# Shaping a minibinder for a DUF6504 protein

Let us begin with a tryptophan, its broad indole ring carried on a loop of our target, a DUF6504 domain-containing protein from Bacillota. Against that loop lay a helical minibinder of 94 residues. Every interface here was modelled, and every effect on binding was predicted from those models rather than measured.

Target: MTHEDRKDRVTGSGIQGKPLQSRFIGSPVKVEYSQEPGYKRPLTLSWDGQEAAVSEVISRWDDWGFGATPPKRRHWWQRRHRTYYRVKTADGRTFELYYDRSRREWFLTREILGS

Starting binder: QSMEEIIMLLFQLLYAIEDFLPSEYVEEIYEIIEEAYEVLEDYDERRARRLFRRFRRFYRRFRRGYRDGNRHVEYADRLMRRLLRRFRRFFRSQ

Modelled complex:
Amino acid sequence: MTHEDRKDRVTGSGIQGKPLQSRFIGSPVKVEYSQEPGYKRPLTLSWDGQEAAVSEVISRWDDWGFGATPPKRRHWWQRRHRTYYRVKTADGRTFELYYDRSRREWFLTREILGS
Amino acid sequence: QSMEEIIMLLFQLLYAIEDFLPSEYVEEIYEIIEEAYEVLEDYDERRARRLFRRFRRFYRRFRRGYRDGNRHVEYADRLMRRLLRRFRRFFRSQ
Repeated sequence: MTHEDRKDRVTGSGIQGKPLQSRFIGSPVKVEYSQEPGYKRPLTLSWDGQEAAVSEVISRWDDWGFGATPPKRRHWWQRRHRTYYRVKTADGRTFELYYDRSRREWFLTREILGS
Repeated sequence: QSMEEIIMLLFQLLYAIEDFLPSEYVEEIYEIIEEAYEVLEDYDERRARRLFRRFRRFYRRFRRGYRDGNRHVEYADRLMRRLLRRFRRFFRSQ
């Protein structure tokens, strides 16, 4: 009976062998975190009047902004380092967010659906 | 082995130490990163070897100052040892 009422099945980029659906958010997010060796562990997300406790960091990866044509000025590319996180919140939702090292700000990219 | 991989590790090191080591260490890694980009943009063997010696000298200073440490210092040491290995591989592949 799992098929009957849900409209969450869609195609998209995702985990090996299974298409994932996501919902774009694209907003700043306030993050309480613990500083671990070499990374920040997110603990609480706050955005648009919502608050969610992080129950698990599913994955983490870095983007250093190396492109096919890097900027000539070194200072510009140093500002583009981001650490991305996929997290599960205590209420069962899954989010993708990142910390922008140069801006020292967090951004909530999307909710991952059907995870 | 590429200078891009070394630069990525240098950034990881920078971020690992910036809240835990004195600013003089952070400033030196920043300068090493800038020199590494010069090597990436216009490779010159003498310049690349000078960069490696500069990083090795930085590591020796760190080891003298931080023989034992908390988990953050220990992590930084692991990154520096990995960097030394990547530099050695870089020169073998040139």

That tryptophan was the target's Trp64. The binder's first helix covered it and nearby Phe66, while the fourth helix met the target from Gln35 to Gly38. Each trial altered the best design so far, which we will call the template.

## 1. Y15K

Binder Tyr15, on the first helix, hydrogen-bonded to target His81 and rested against both it and Arg101. With Y15K, predicted affinity fell. No reliable docking emerged, perhaps because lysine removed the ring and brought positive charge near an arginine.

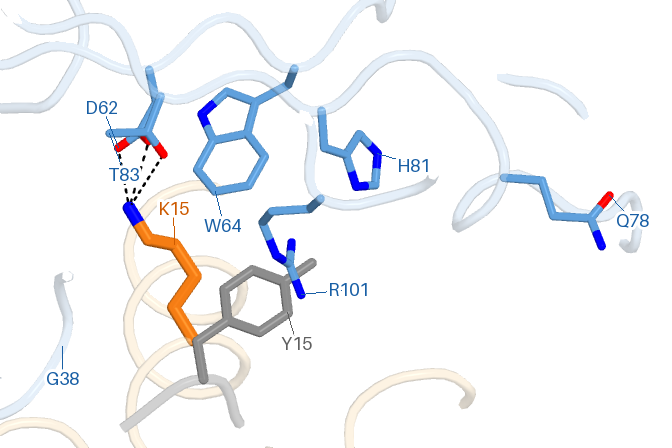
Y15K near target His81 and Arg101, with the old side chain gray, the new one orange and target residues blue. Each close-up shows one of several predicted models, with close polar atoms joined by dashes; the text goes by what most predictions agree on, which may be fewer bonds.

## 2. M8D

M8D replaced the first-helix methionine lying against target Trp64 and Phe66. Predicted affinity held about level, and the template stayed. The aspartate formed a salt bridge with target Arg79, which may have offset the lost packing.

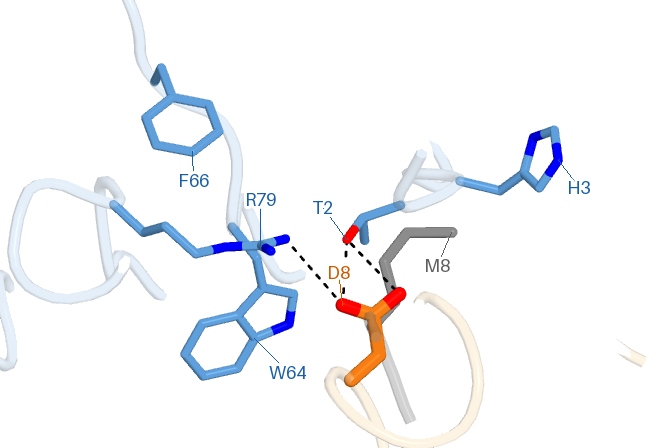
M8D with target Trp64, Phe66 and Arg79.

## 3. M8F/Y75M

M8F/Y75M changed that same methionine along with binder Tyr75, which covered target Pro37 and Gly38 from the fourth helix. The pair underperformed in silico. It had no convincing bound arrangement, and either added bulk at position 8 or the missing tyrosine ring could have been responsible.

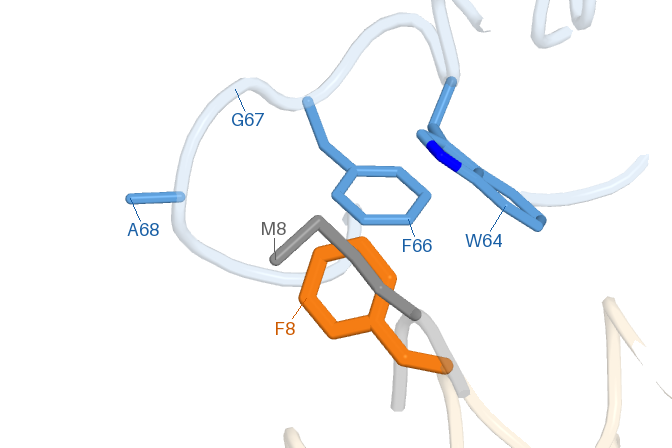
M8F beside target Trp64 and Phe66.

## 4. F11L/Y30R

Binder Phe11 touched target Trp64 from the first helix, whereas Tyr30, on the second, had no regular partner. Predicted affinity rose sharply with F11L/Y30R, which became the template.

Leu11 reached target Trp64, Trp76 and His81, and Arg30 lay against Trp76. Elsewhere, binder Glu4 met target Phe66, binder Leu14 met Trp76, and binder Glu41 paired with target Arg79. Together, the changes apparently let the helices gather around this other tryptophan.

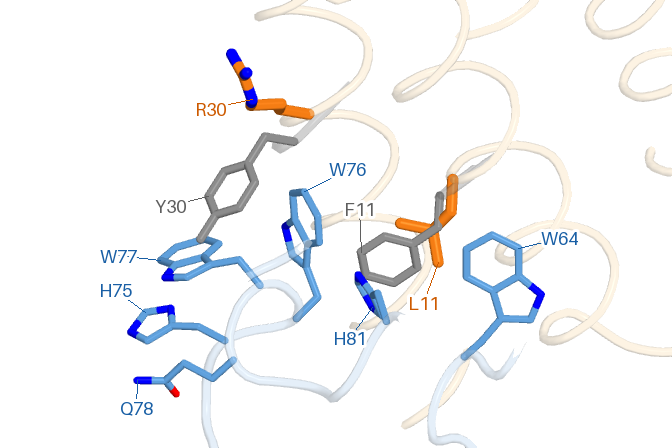
F11L/Y30R among target Trp64, Trp76 and His81.

## 5. E18R

E18R reversed the charge of a first-helix glutamate that only grazed target Arg104. Predicted affinity was far lower, and the binder could not be placed reliably. Repulsion from target Arg101 and Arg104 was a likely cause.

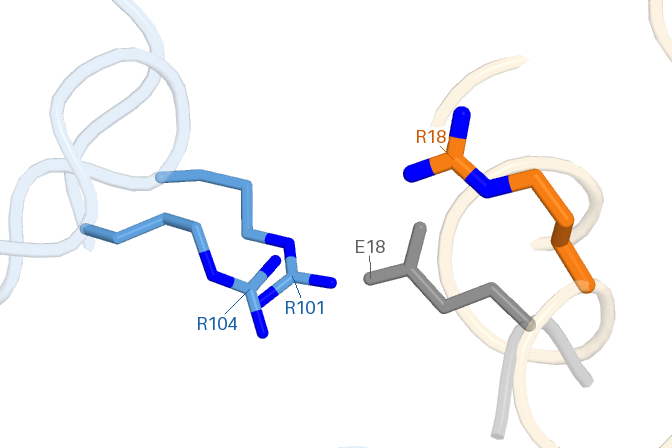
E18R laid onto the earlier pose, near target Arg101 and Arg104.

## 6. I7V

I7V trimmed a carbon from the first-helix isoleucine touching target Phe66. Predicted affinity was essentially unchanged, so the template kept isoleucine. Valine still reached Phe66, which presumably sufficed.

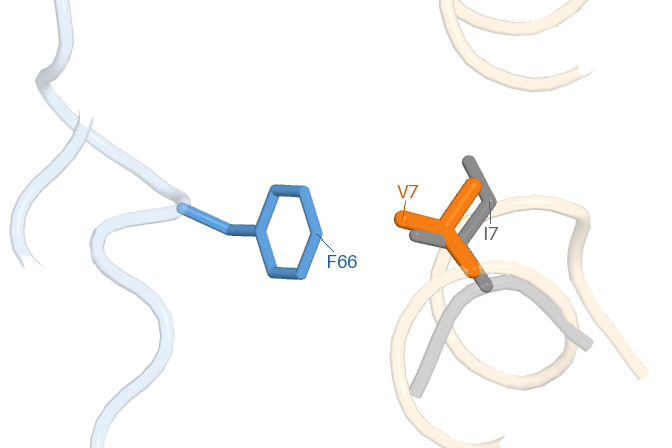
I7V beside target Phe66.

## 7. I33V/H72Q

Binder Ile33, on the second helix, touched target Trp76, and binder His72, on the fourth, lay along target Gln35, Glu36 and Pro37. I33V/H72Q underperformed badly in silico, yielding no dependable complex. Packing may have suffered at either patch or both.

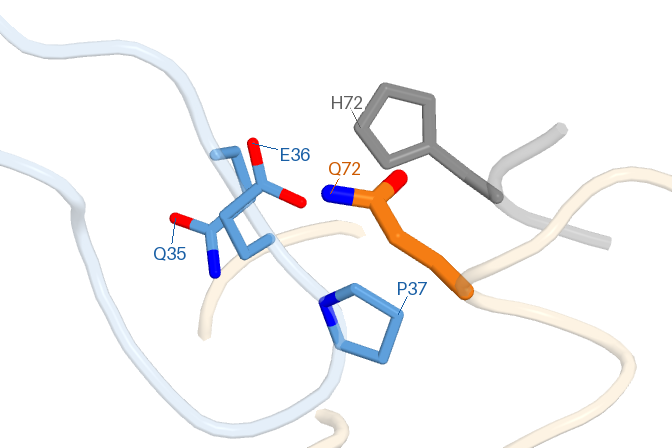
H72Q with target Gln35, Glu36 and Pro37.

## 8. Y37F/Y75L

Y37F/Y75L changed two binder tyrosines: second-helix Tyr37, against target Phe66, Trp76 and Arg79, and Tyr75, over target Pro37 and Gly38. Predicted affinity fell steeply. Phe37 retained its neighbours, while Leu75 held Pro37 but lost Gly38. Reduced coverage of that loop could have mattered, as could the missing hydroxyl at position 37.

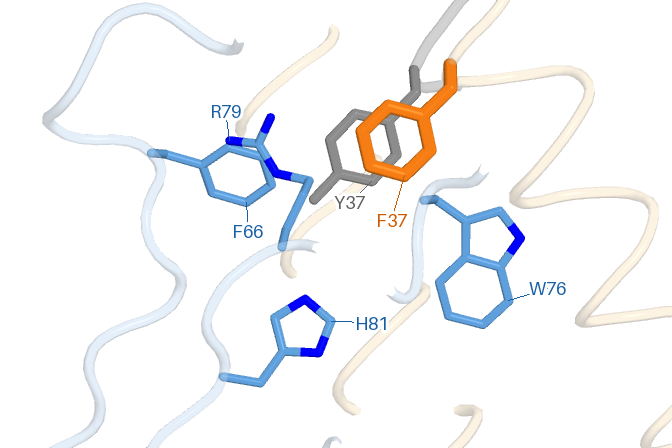
Y37F among target Phe66, Trp76 and Arg79.

## 9. R30F/E34M

Binder Arg30 and Glu34 both leaned on target Trp76 from the second helix, and R30F/E34M made them hydrophobic. The result was much lower predicted affinity. Both replacements still touched Trp76, while binder Glu38 gained a salt bridge to target Arg73 and binder Glu41 lost its bridge to Arg79. These contacts did not readily explain so large a drop.

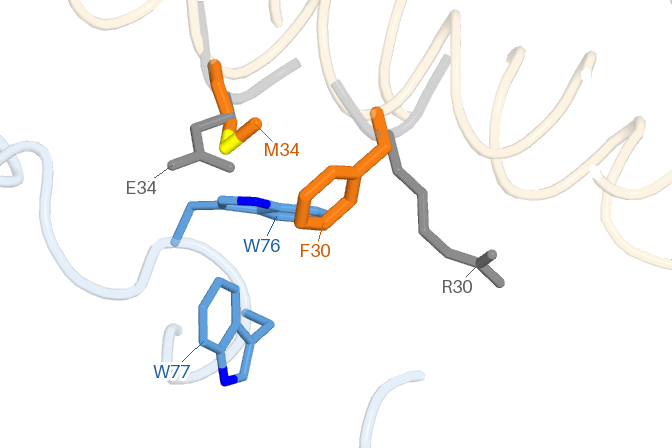
R30F/E34M near target Trp76 and Trp77.

## 10. M8D

M8D returned, now on the template carrying Leu11 and Arg30, where the methionine still touched target Trp64 and Phe66. It outperformed that template in silico and was carried forward.

Asp8 sat against Trp64 and hydrogen-bonded to it, a natural pairing of carboxylate and indole NH. Binder Tyr15 gained packing against target His81, although binder Gln12 left Trp64 and the Glu41 salt bridge disappeared. Notice that the same aspartate had chosen Arg79 in trial 2, so its value seemed to depend on its surroundings.

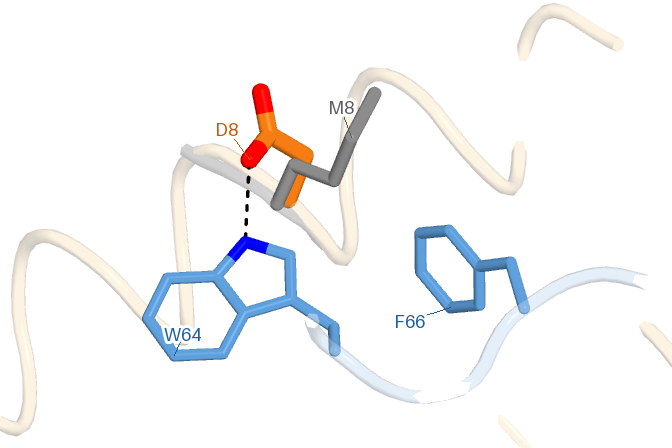
M8D beside target Trp64 and Phe66.

## 11. D8E/Y37F

D8E/Y37F lengthened the aspartate bonded to target Trp64 and removed the hydroxyl from the tyrosine touching target Phe66 and Trp76. Predicted affinity was lower. Glu8 touched Trp64 and Phe66 without the hydrogen bond, Phe37 added target Arg79, and binder Gln12 regained Trp64. The extra packing apparently could not replace the lost bond, the hydroxyl, or both.

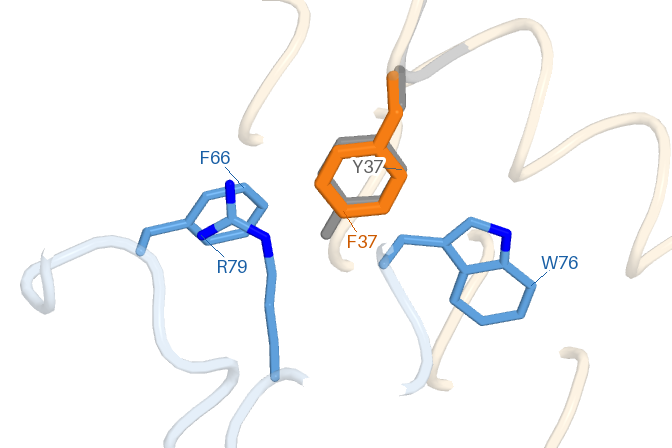
Y37F with target Phe66, Trp76 and Arg79.

## 12. I33L

I33L moved the branch point of a side chain resting on target Trp76. Predicted affinity fell a long way. Leucine still met Trp76, and binder Tyr37 gained a hydrogen bond to target Arg79, but binder Asp8 lost its bond to Trp64. The altered shape may have shifted the wider interface.

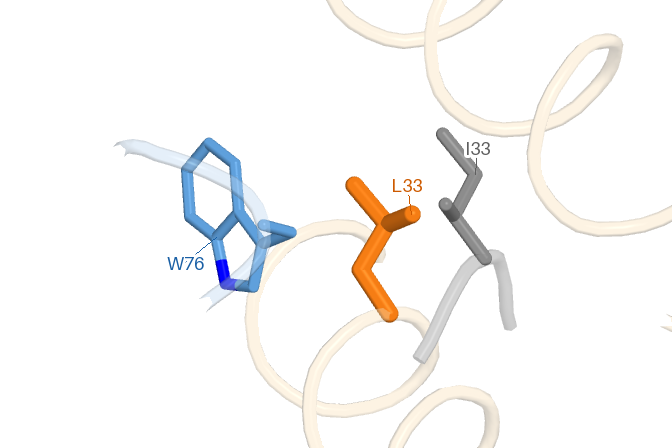
I33L against target Trp76.

## 13. D8P/H72I

Binder Asp8 was bonded to target Trp64, and binder His72 spanned target Gln35 to Pro37. D8P/H72I left predicted affinity about where it was, and was not adopted. Pro8 nestled against Trp64 and Phe66, while Ile72 kept only Pro37. Nonpolar packing may have compensated for the losses, or the changes may have cancelled out.

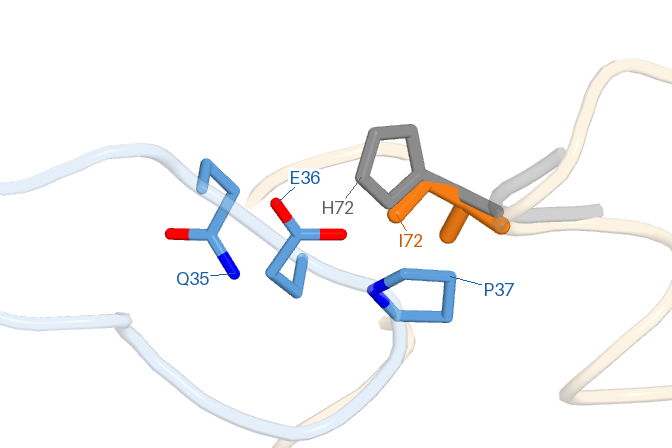
H72I beside target Gln35, Glu36 and Pro37.

## 14. I7V/E41H

I7V/E41H changed the isoleucine on target Phe66 and a second-helix glutamate by then lacking a stable partner. The variant underperformed heavily in silico. Neither new residue held a contact, and binder Asp8 lost Trp64, although binder Glu18 and Asp19 formed salt bridges with target Arg101 and Lys40, respectively. Valine's earlier neutrality cast suspicion on histidine, but the template had since changed.

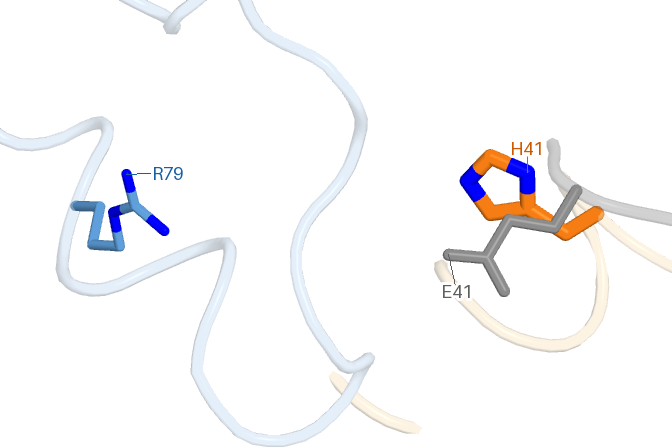
E41H near target Arg79.

## 15. L11F

L11F restored the original phenylalanine where leucine lay against target Trp64 and Trp76. Predicted affinity was much lower. Yet the ring additionally reached target Phe66 and His81, and binder Tyr37 hydrogen-bonded to target Arg79. Leucine probably fitted this space better despite touching less, which supported a role for it in trial 4.

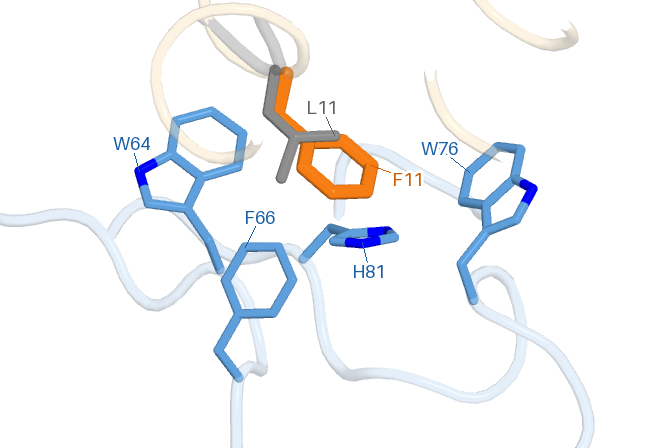
L11F among target Trp64, Phe66, Trp76 and His81.

## 16. I33E

With I33E, a carboxylate replaced the hydrocarbon against target Trp76. Predicted affinity fell drastically, and no trustworthy docking remained. Burying charge against the indole was probably costly.

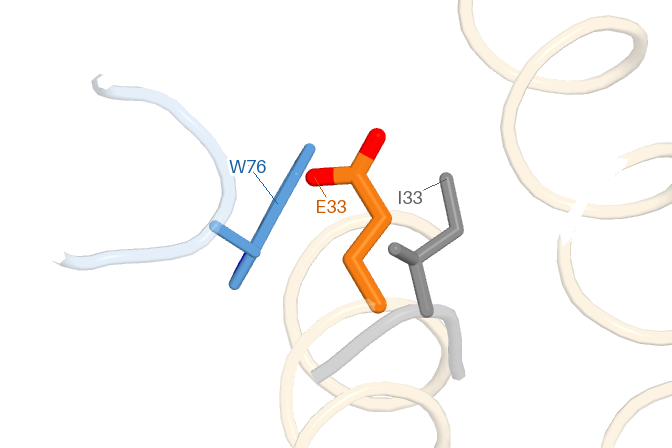
I33E laid onto the earlier pose, beside target Trp76.

## 17. E4M/Q12R

On the binder's first helix, Glu4 touched target Phe66, while Gln12 merely brushed target Asp62 and Trp64. E4M/Q12R outperformed the template in silico and replaced it. Met4 lay against Phe66, and Arg12 formed a salt bridge with Asp62. Both pairings made chemical sense, nonpolar against aromatic and positive against negative, but neither was tested alone.

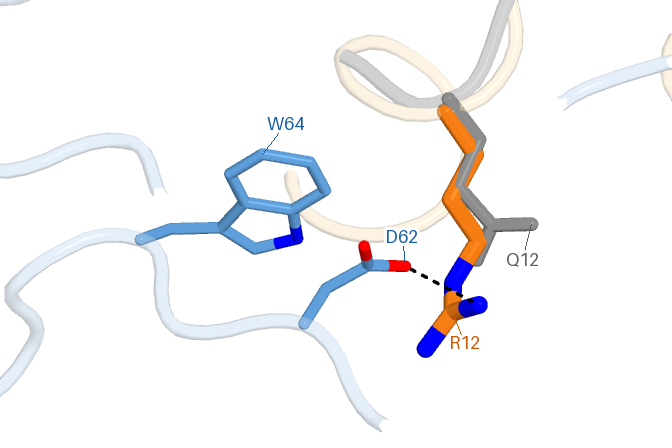
Q12R with target Asp62 and Trp64.

## 18. E38R/F58Y

E38R/F58Y altered residues on the binder's second and third helices, neither in lasting contact with the target. Predicted affinity came out far lower. The replacements had no steady partners either, so the contacts offered no explanation.

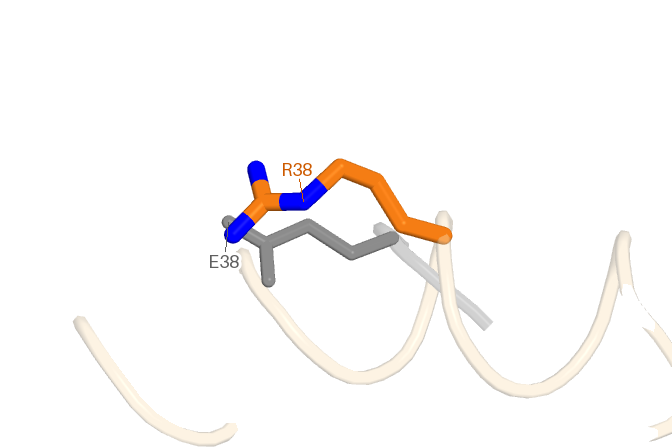
E38R, with the old binder laid onto the new pose and no target residue close enough to draw.

## 19. D8E/R30E

D8E/R30E put glutamate in place of both the aspartate bonded to target Trp64 and the arginine on target Trp76. Predicted affinity fell. Both glutamates kept their tryptophan neighbours, binder Arg12 gained Trp64 and binder Tyr37 gained target Arg79, but the hydrogen bond vanished. That loss, or removing a cation beside an aromatic ring, might have been responsible.

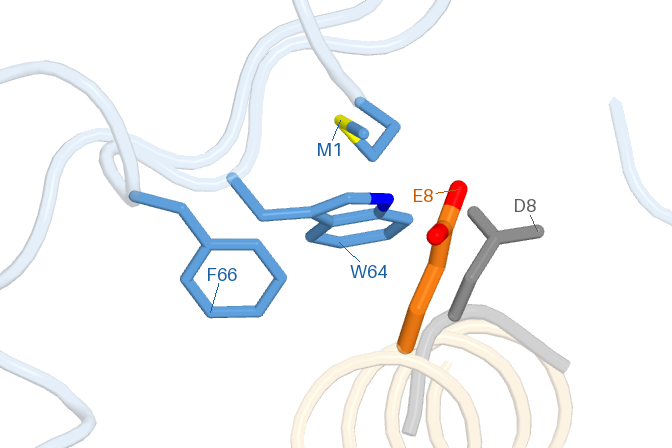
D8E near target Trp64 and Phe66.

## What this target wants

The best design came from trial 17. It carried E4M/M8D/F11L/Q12R/Y30R, and its predicted affinity was far higher than the starting binder's.

Final binder: QSMMEIIDLLLRLLYAIEDFLPSEYVEEIREIIEEAYEVLEDYDERRARRLFRRFRRFYRRFRRGYRDGNRHVEYADRLMRRLLRRFRRFFRSQ

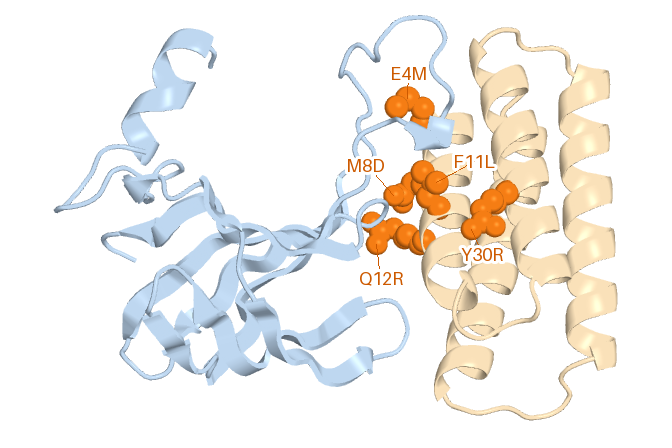
The final complex, with the target pale blue, the binder pale orange and side chains that differ from the start as orange spheres.

So what should we take away? The predictions favored a close fit around target Trp64 and Trp76. Binder Leu11 touched both, while Leu14, Arg30, Ile33, Glu34 and Tyr37 surrounded Trp76. In that setting they preferred a short hydrogen-bond acceptor at binder position 8 and, taken together, nonpolar Met4 on target Phe66 and positive Arg12 opposite target Asp62. The favored binder also kept aromatic Tyr15 on target His81, acidic Glu18 and Asp19 at target Arg104, and Arg71, His72 and Tyr75 around target Pro37.

The predictions argued against phenylalanine at binder position 11, positive charge at 15 or 18, and leucine or glutamate at 33. With less certainty, because the changes came in pairs, they also disfavored glutamate at 8, hydrophobic replacements at 30 and 34, and giving up Tyr37 or Tyr75. Overall, they favored well-matched shape and charge over simply touching more of the target.